Scientist: The starting design is a 94-residue minibinder against the lipoyl-binding domain of glycine cleavage system H protein from Thermobifida fusca.

The target sequence is: IATVGITAFAAEALGDIVYVEPPEVGSTVTAGESCGEIESHKSVSELYSPVDGEVVDVNQAAVDDPELIGSDPYGRGWLFKVE

The starting binder is: SEVLLEFKEEDKDGNIVEIRLERLESGNFLAEGDIFSDRASTDVWFESGKDSAVEVLDEMANIMKYIAEKFPELKELKDKFLVSAEEAKRRANQ

Folding the sequences together gives this model.
């Protein structure tokens, strides 16, 4: 199982994150392909998976409170898990 | 944590690939990659519970090969990363 998020560099570059749409649980992701999106006040960016596999979990806390992604991108701000 | 690979390269066209692999105190591996190009921008990390650094490095190499197939402008940087990944695998086997 791999846990996926965006880097602190990406979070800083986006600015205040206001929306995230991770892939759905049960869907298949492919390394290098867009599987969702992240939006800040200034821009919309695609979310890409770094790995192939099936999505087995999504961080609903980050979906409900996207500021977690900017404040704790490697911890509470994780986005989805792939098997 | 122990840094097992740190790769940062820019090609002549201004494309940049930055990749880092660490072994965390938990025993898990944290890989992060930042790609900057005109057509592709990817800035993701993943944490893996695989048993060895060699397995994670093989996965990272396969991911980079896959990305370079979709974005051929990254081929030079992919080739350079593959060399670095092989060197890191040799260190991990010592």
């Amino acid at each position: 199982i791999a846990t996926v998020g965006i880097t602190a560099f990406a979070a800083e570059a986006l600015g205040d994150i206001v929306y995230v749409e991770p892939p759905e649980v049960g869907s298949t992701v492919t390394a290098g392909e867009s599987c969702g999106e992240i939006e800040s006040h200034k821009s919309v960016s695609e979310l890409y998976s770094p790995v192939d596999g099936e999505v087995v979990d999504v961080n609903q806390a980050a979906v409900d409170d996207p500021e977690l992604i900017g404040s704790d991108p490697y911890g509470r701000g994780w986005l989805f898990k792939v098997e | 944590s122990e840094v097992l690979l740190e790769f940062k390269e820019e090609d002549k066209d201004g494309n940049i690939v930055e990749i880092r692999l660490e072994r965390l105190e938990s025993g898990n591996f944290l890989a992060e990659g930042d790609i900057f190009s005109d057509r592709a921008s990817t800035d993701v990390w993943f944490e893996s519970g695989k048993d060895s650094a060699v397995e994670v490095l093989d996965e990272m190499a396969n991911i980079m090969k896959y990305i370079a197939e979709k974005f051929p402008e990254l081929k030079e940087l992919k080739d350079k990363f593959l060399v670095s990944a092989e060197e890191a695998k040799r260190r991990a086997n010592q």

How does it sit on the target?

Colleague: The structures and every gain or loss in binding are computed predictions, unconfirmed by measurement. The binder's fourth strand pairs with the target, its Asp43, Trp45 and Glu47 making backbone hydrogen bonds to target Thr7, Gly5 and Thr3. From the third strand, binder Glu32, Asp34 and Phe36 reach target Tyr74, Thr7 and Phe9. The binder's first helix lies against the target loops carrying Ala31 and Pro50.

Scientist: Each trial is compared with the parent sequence, the best design so far. What does p.Ile63Phe do in the first helix?

Colleague: The modelled interaction gets much stronger. Isoleucine rests against target Pro50, while phenylalanine also reaches Ala31 and Gly32, so the larger ring probably bridges these loops better. Binder Glu32 also settles against target Tyr74. The substitution is carried forward.

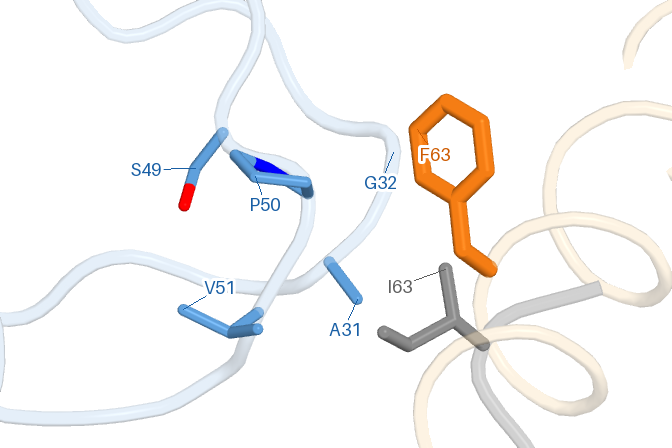
Binder p.Ile63Phe, with the old side chain gray, the new one orange, and target Ala31, Gly32, Ser49, Pro50 and Val51 blue. In every panel, a dashed line is a polar contact in that particular model; only those that persist from model to model count as bonds in the text.

Scientist: And p.Tyr66Lys, a turn further along?

Colleague: It outperforms the parent sequence in silico by a wide margin and is kept. The contacts don't explain why. Tyrosine touches target Ala31, Gly32 and Glu33, hydrogen bonding to Glu33, whereas lysine retains only Ala31, which binder Phe63 stops touching. A positive charge may suit the neighbourhood of the acidic Glu33, although Lys66 forms no salt bridge.

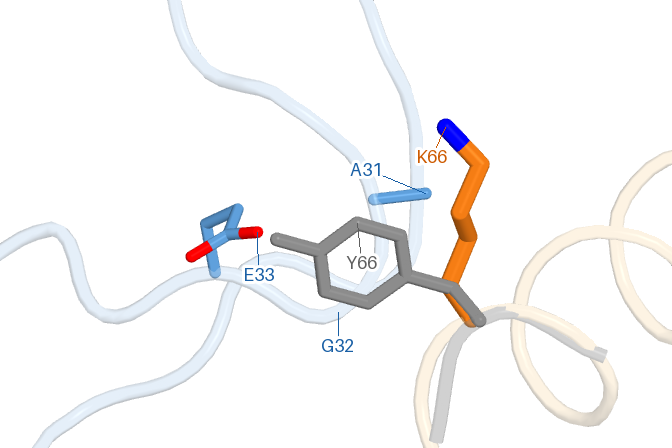
Binder p.Tyr66Lys beside target Ala31, Gly32 and Glu33.

Scientist: What about p.Phe71Leu, in a loop?

Colleague: Predicted binding is about the same, so the parent sequence stays. Phenylalanine only grazes target Tyr48, and leucine has no lasting contact, so there seems little to lose. Binder Phe63 and Ile67 let go of target Ser49 and Gly32 without evident cost.

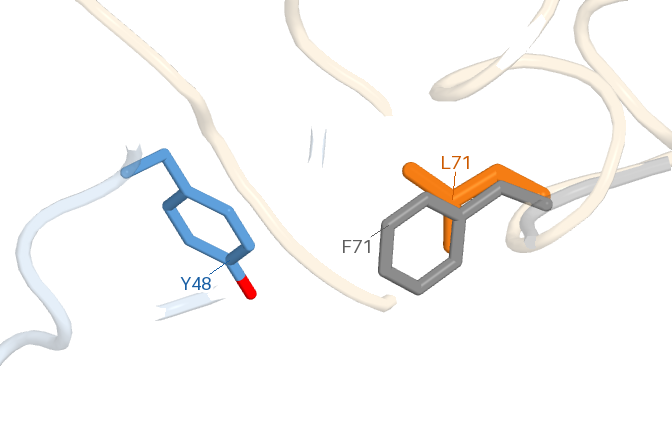
Binder p.Phe71Leu near target Tyr48.

Scientist: How does p.Glu59Gln fare in the first helix?

Colleague: It ties in silico and isn't retained. Both side chains lie against target Val51, which suggests that this contact doesn't need the negative charge.

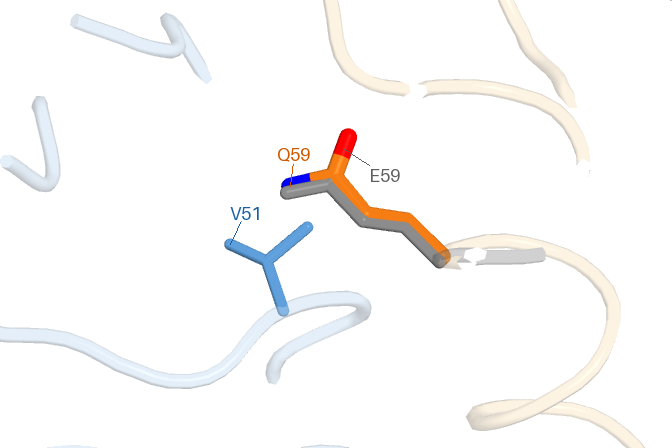
Binder p.Glu59Gln beside target Val51.

Scientist: What happens with p.Glu47Phe, on the fourth strand?

Colleague: The modelled interaction gets much weaker, so glutamate stays. The backbone bond to target Thr3 survives, the ring adds contacts with target Pro50 and Val51, and binder Asp34 meets target Phe9. However, binder Asp43 loses its backbone bond to target Thr7. Accommodating the ring may disturb the strand, or the glutamate's charge and polarity may matter.

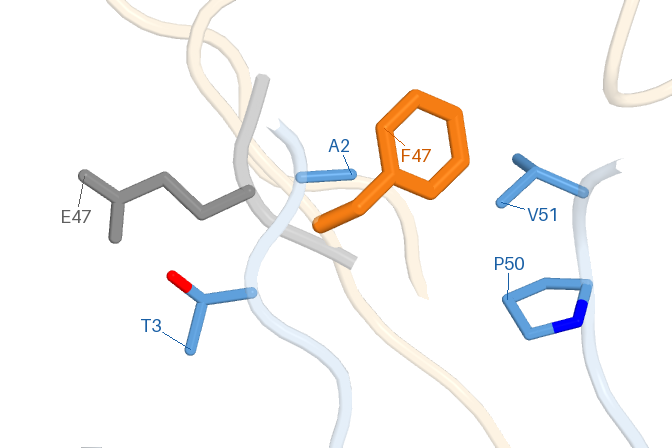
Binder p.Glu47Phe with target Ala2, Thr3, Pro50 and Val51.

Scientist: And p.Asp34Ser, on the third strand?

Colleague: That underperforms in silico and is dropped. Aspartate sits against target Thr7 and hydrogen bonds to it, while serine, probably too short, holds no stable contact. Binder Asp43 and Trp45 now touch Thr7 and binder Phe46 reaches target Val4, but the helix loses contacts with target Val51 and Ser49.

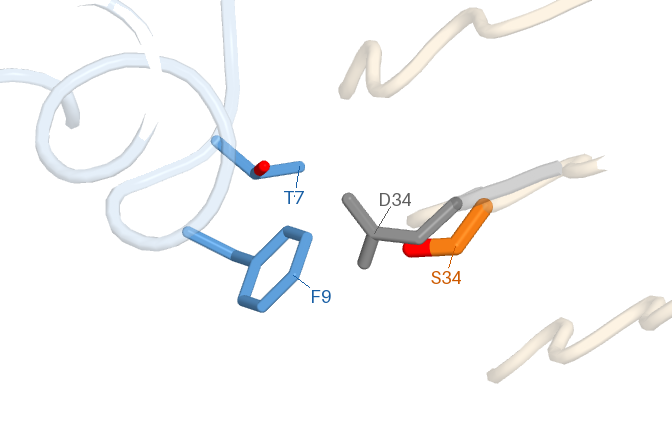
Binder p.Asp34Ser with target Thr7 and Phe9.

Scientist: Back in the loop, what does p.Phe71His do?

Colleague: The modelled interaction is essentially unchanged, and phenylalanine remains. The smaller, more polar ring gives up the faint contact with target Tyr48, and binder Phe63 leaves target Ser49. As with leucine, neither loss appears important.

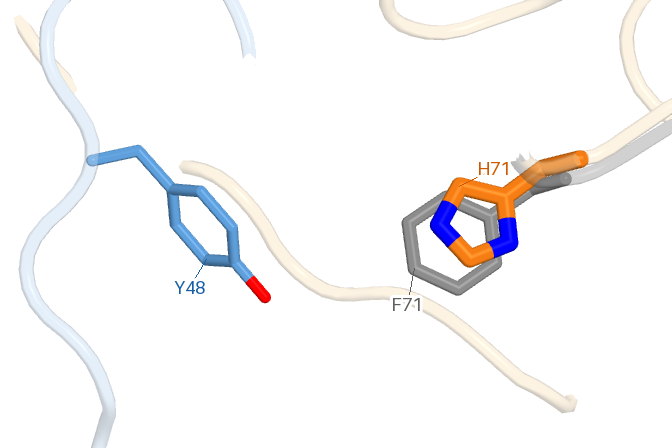
Binder p.Phe71His near target Tyr48.

Scientist: What about p.Thr42Ile, on the fourth strand?

Colleague: The modelled interaction gets stronger, and Ile42 joins Phe63 and Lys66 in the parent sequence. Both threonine and isoleucine lean on target Tyr48, and both have the beta branching that suits a strand. Isoleucine presumably offers the aromatic ring a better nonpolar surface. The gain comes even though binder Asp43 loses its backbone bond to target Thr7.

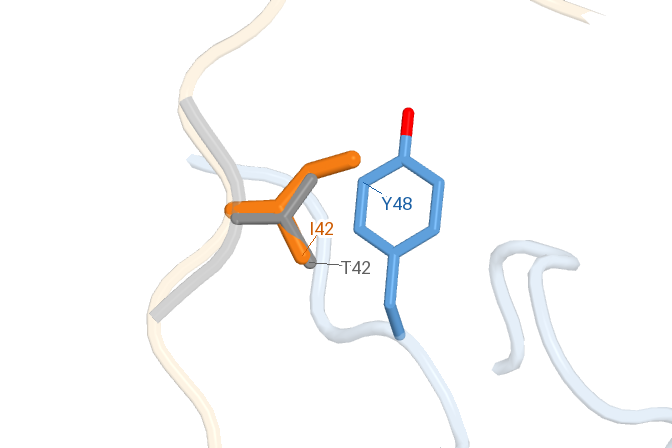
Binder p.Thr42Ile beside target Tyr48.

Scientist: How does p.Gly33His do on the third strand?

Colleague: It comes out level in silico and isn't adopted. Glycine skims target Thr7, and histidine, despite its bulk, only skims Thr7 and Pro50. Elsewhere, binder Asp43 regains its backbone bond, and binder Phe63 and Lys70 touch target Ala31 and Tyr48, with no net benefit.

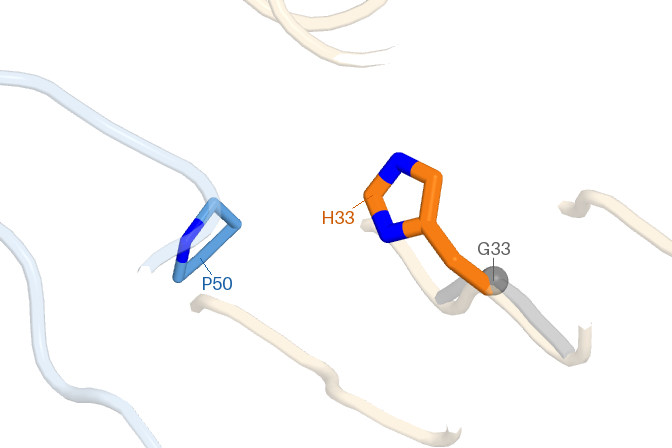
Binder p.Gly33His near target Pro50.

Scientist: And p.Gly49Ser, in the loop after the fourth strand?

Colleague: Predicted binding hardly moves, so glycine stays. Serine turns a glancing contact with target Ile1 into hydrogen bonds with that residue's backbone. At the end of the target chain, such bonds may do little more than replace bonds to water.

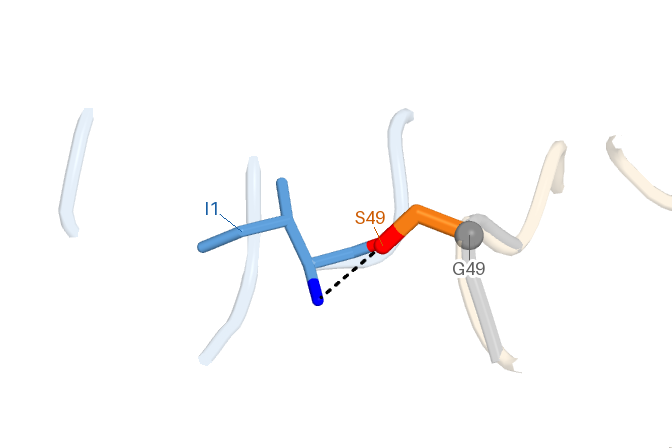
Binder p.Gly49Ser beside target Ile1.

Scientist: What does the loop substitution p.Phe71Tyr give?

Colleague: A tie in silico, leaving the parent sequence as it is. Tyrosine hydrogen bonds to target Tyr48, which phenylalanine merely brushes. Since leucine and histidine are also neutral, this position seems to contribute little.

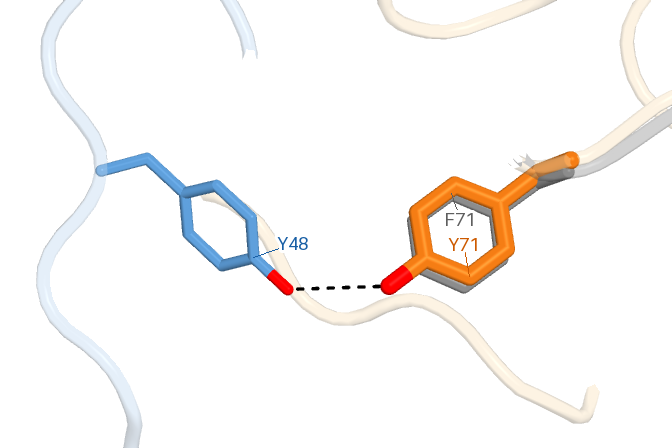
Binder p.Phe71Tyr near target Tyr48.

Scientist: What about p.Trp45Leu, in the middle of the fourth strand?

Colleague: The modelled interaction gets weaker, and tryptophan is retained. It spreads across target Thr3 through Ile6, plus Pro73, Tyr74 and Trp78, and hydrogen bonds to the backbones of Ile6 and Pro73. Leucine preserves the backbone pairing with target Gly5 but otherwise touches only Ile6, Thr7 and Tyr74. Binder Glu32 also stops resting against Tyr74. New contacts from binder Phe46 to target Val4 and binder Gly49 to target Ile1 apparently can't replace the broad indole ring.

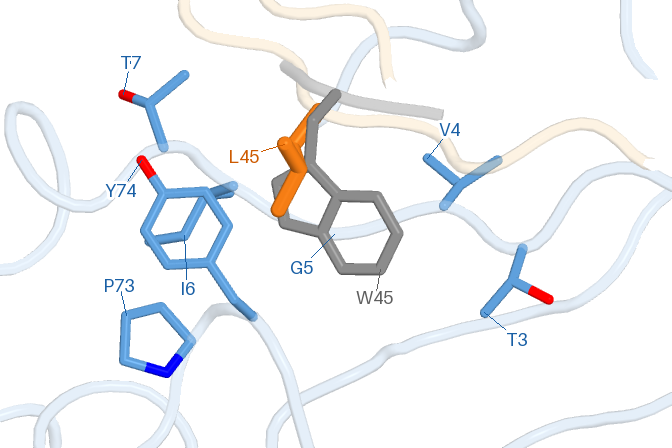
Binder p.Trp45Leu with target Thr3 through Thr7, Pro73 and Tyr74.

Scientist: How does p.Ile67Tyr fare in the first helix?

Colleague: It underperforms heavily in silico and is discarded. Isoleucine contacts target Gly32, and tyrosine adds Tyr48. Binder Asn62 gains a hydrogen bond to target Asp52, while binder Asp43 and Phe63 recover target Thr7 and Ala31. These additions don't account for the decline. Possibly the long, polar ring fits poorly where the helix meets the target.

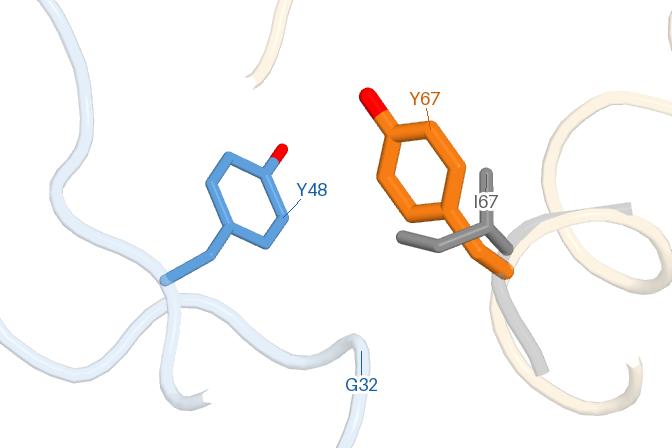
Binder p.Ile67Tyr with target Gly32 and Tyr48.

Scientist: What does p.Glu47Phe do now that the parent sequence has Ile42?

Colleague: The modelled interaction gets weaker here too, so it is left out. The backbone bond to target Thr3 persists, but the ring finds no partner, and binder Glu32 loses its packing against target Tyr74. This parent sequence already lacks the Asp43 backbone bond, so breaking it can't explain both trials. A preference for a charged or polar residue at binder position 47 would fit both.

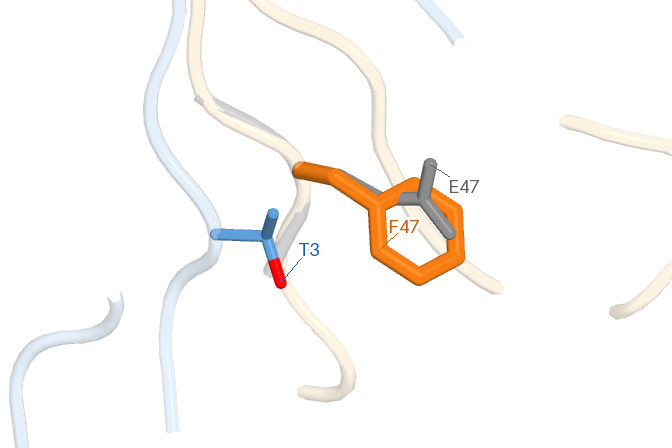
Binder p.Glu47Phe beside target Thr3.

Scientist: And p.Asp43Asn, on the same strand?

Colleague: It matches the parent sequence in silico and isn't kept. Asparagine removes the charge, maintains contact with target Ala10 and restores the backbone bond to target Thr7, which again seems to count for little.

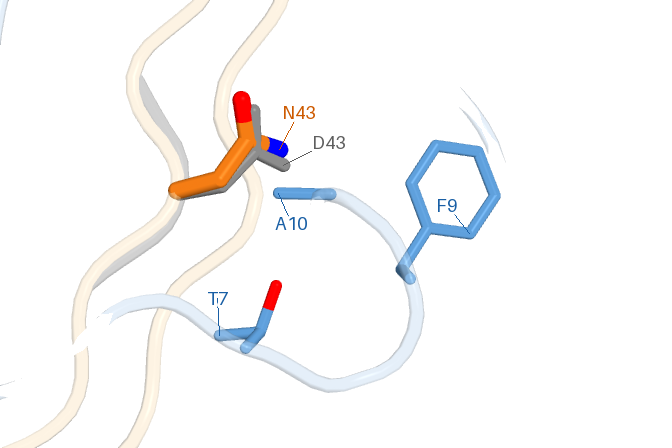
Binder p.Asp43Asn with target Thr7, Phe9 and Ala10.

Scientist: What about its neighbour, p.Val44Ile?

Colleague: The modelled interaction holds steady, and valine stays. Either branched side chain sits against target Pro50, so the extra carbon appears merely tolerated. Binder Asp43 regains its backbone bond and binder Phe46 touches target Val4, without a predicted advantage.

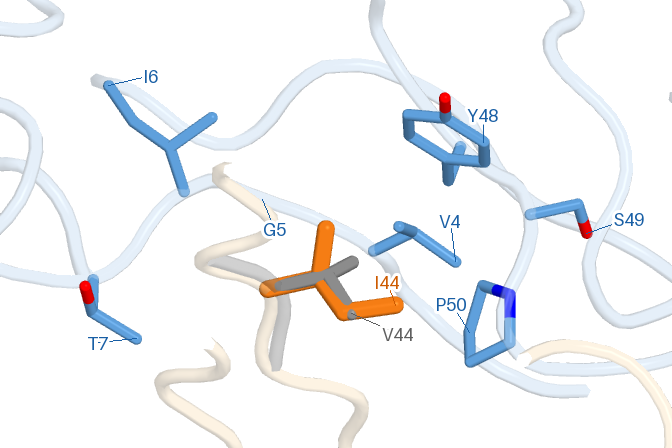
Binder p.Val44Ile with target Val4 through Thr7 and Tyr48 through Pro50.

Scientist: How does p.Asp43Met do on that strand?

Colleague: There is no clear difference in silico, so aspartate remains. Methionine keeps target Ala10, adds Phe9 and makes the backbone bond to Thr7. Acidic, amide and nonpolar side chains all fare alike here, suggesting a permissive position.

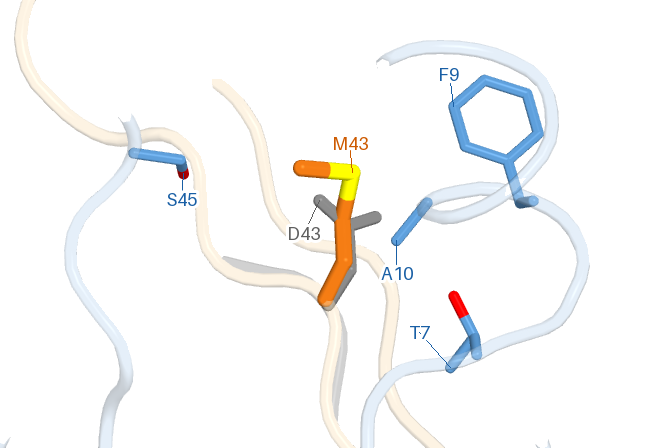
Binder p.Asp43Met with target Thr7, Phe9, Ala10 and Ser45.

Scientist: Which design is best overall?

Colleague: The one combining p.Ile63Phe, p.Tyr66Lys and p.Thr42Ile. It far outperforms the starting design in silico, and its interface is predicted with confidence.

Its sequence is: SEVLLEFKEEDKDGNIVEIRLERLESGNFLAEGDIFSDRASIDVWFESGKDSAVEVLDEMANFMKKIAEKFPELKELKDKFLVSAEEAKRRANQ

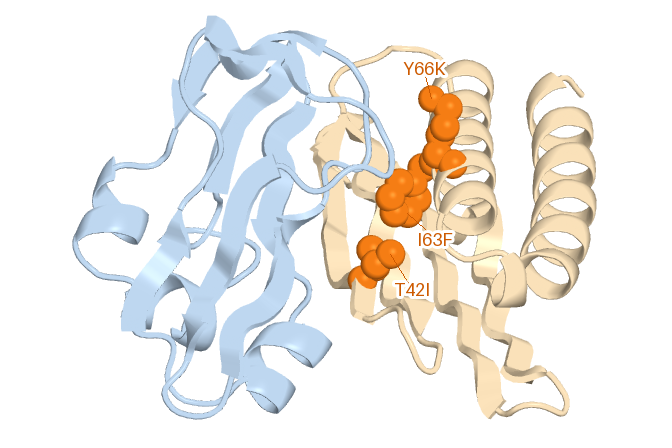
The whole final complex, with the target pale blue, the binder pale orange and the side chains that differ from the start as orange spheres.

Scientist: So what does this target want from a binder?

Colleague: The predictions favor a strand paired with target Thr3 and Gly5, with tryptophan at binder position 45 covering the surface out to target Pro73, Tyr74 and Trp78. Nearby, they favor nonpolar Ile42 against target Tyr48 and Asp34 hydrogen bonding to target Thr7. Valine or isoleucine at binder position 44 serves for target Pro50.

On the binder's helix, they favor aromatic Phe63 spanning target Gly32 and Pro50, lysine over tyrosine at 66, and compact Ile67. Binder Lys70 forms a salt bridge with target Glu33, and binder Glu32, Phe36 and Phe46 also line the interface, though no trial tests those residues.

The substitutions tried at binder positions 33, 43, 49, 59 and 71 leave predicted binding much the same, even when they add hydrogen bonds, so extra contacts alone are a poor guide. The predictions argue against shrinking Trp45 to leucine or Asp34 to serine, and against putting phenylalanine at 47 or tyrosine at 67.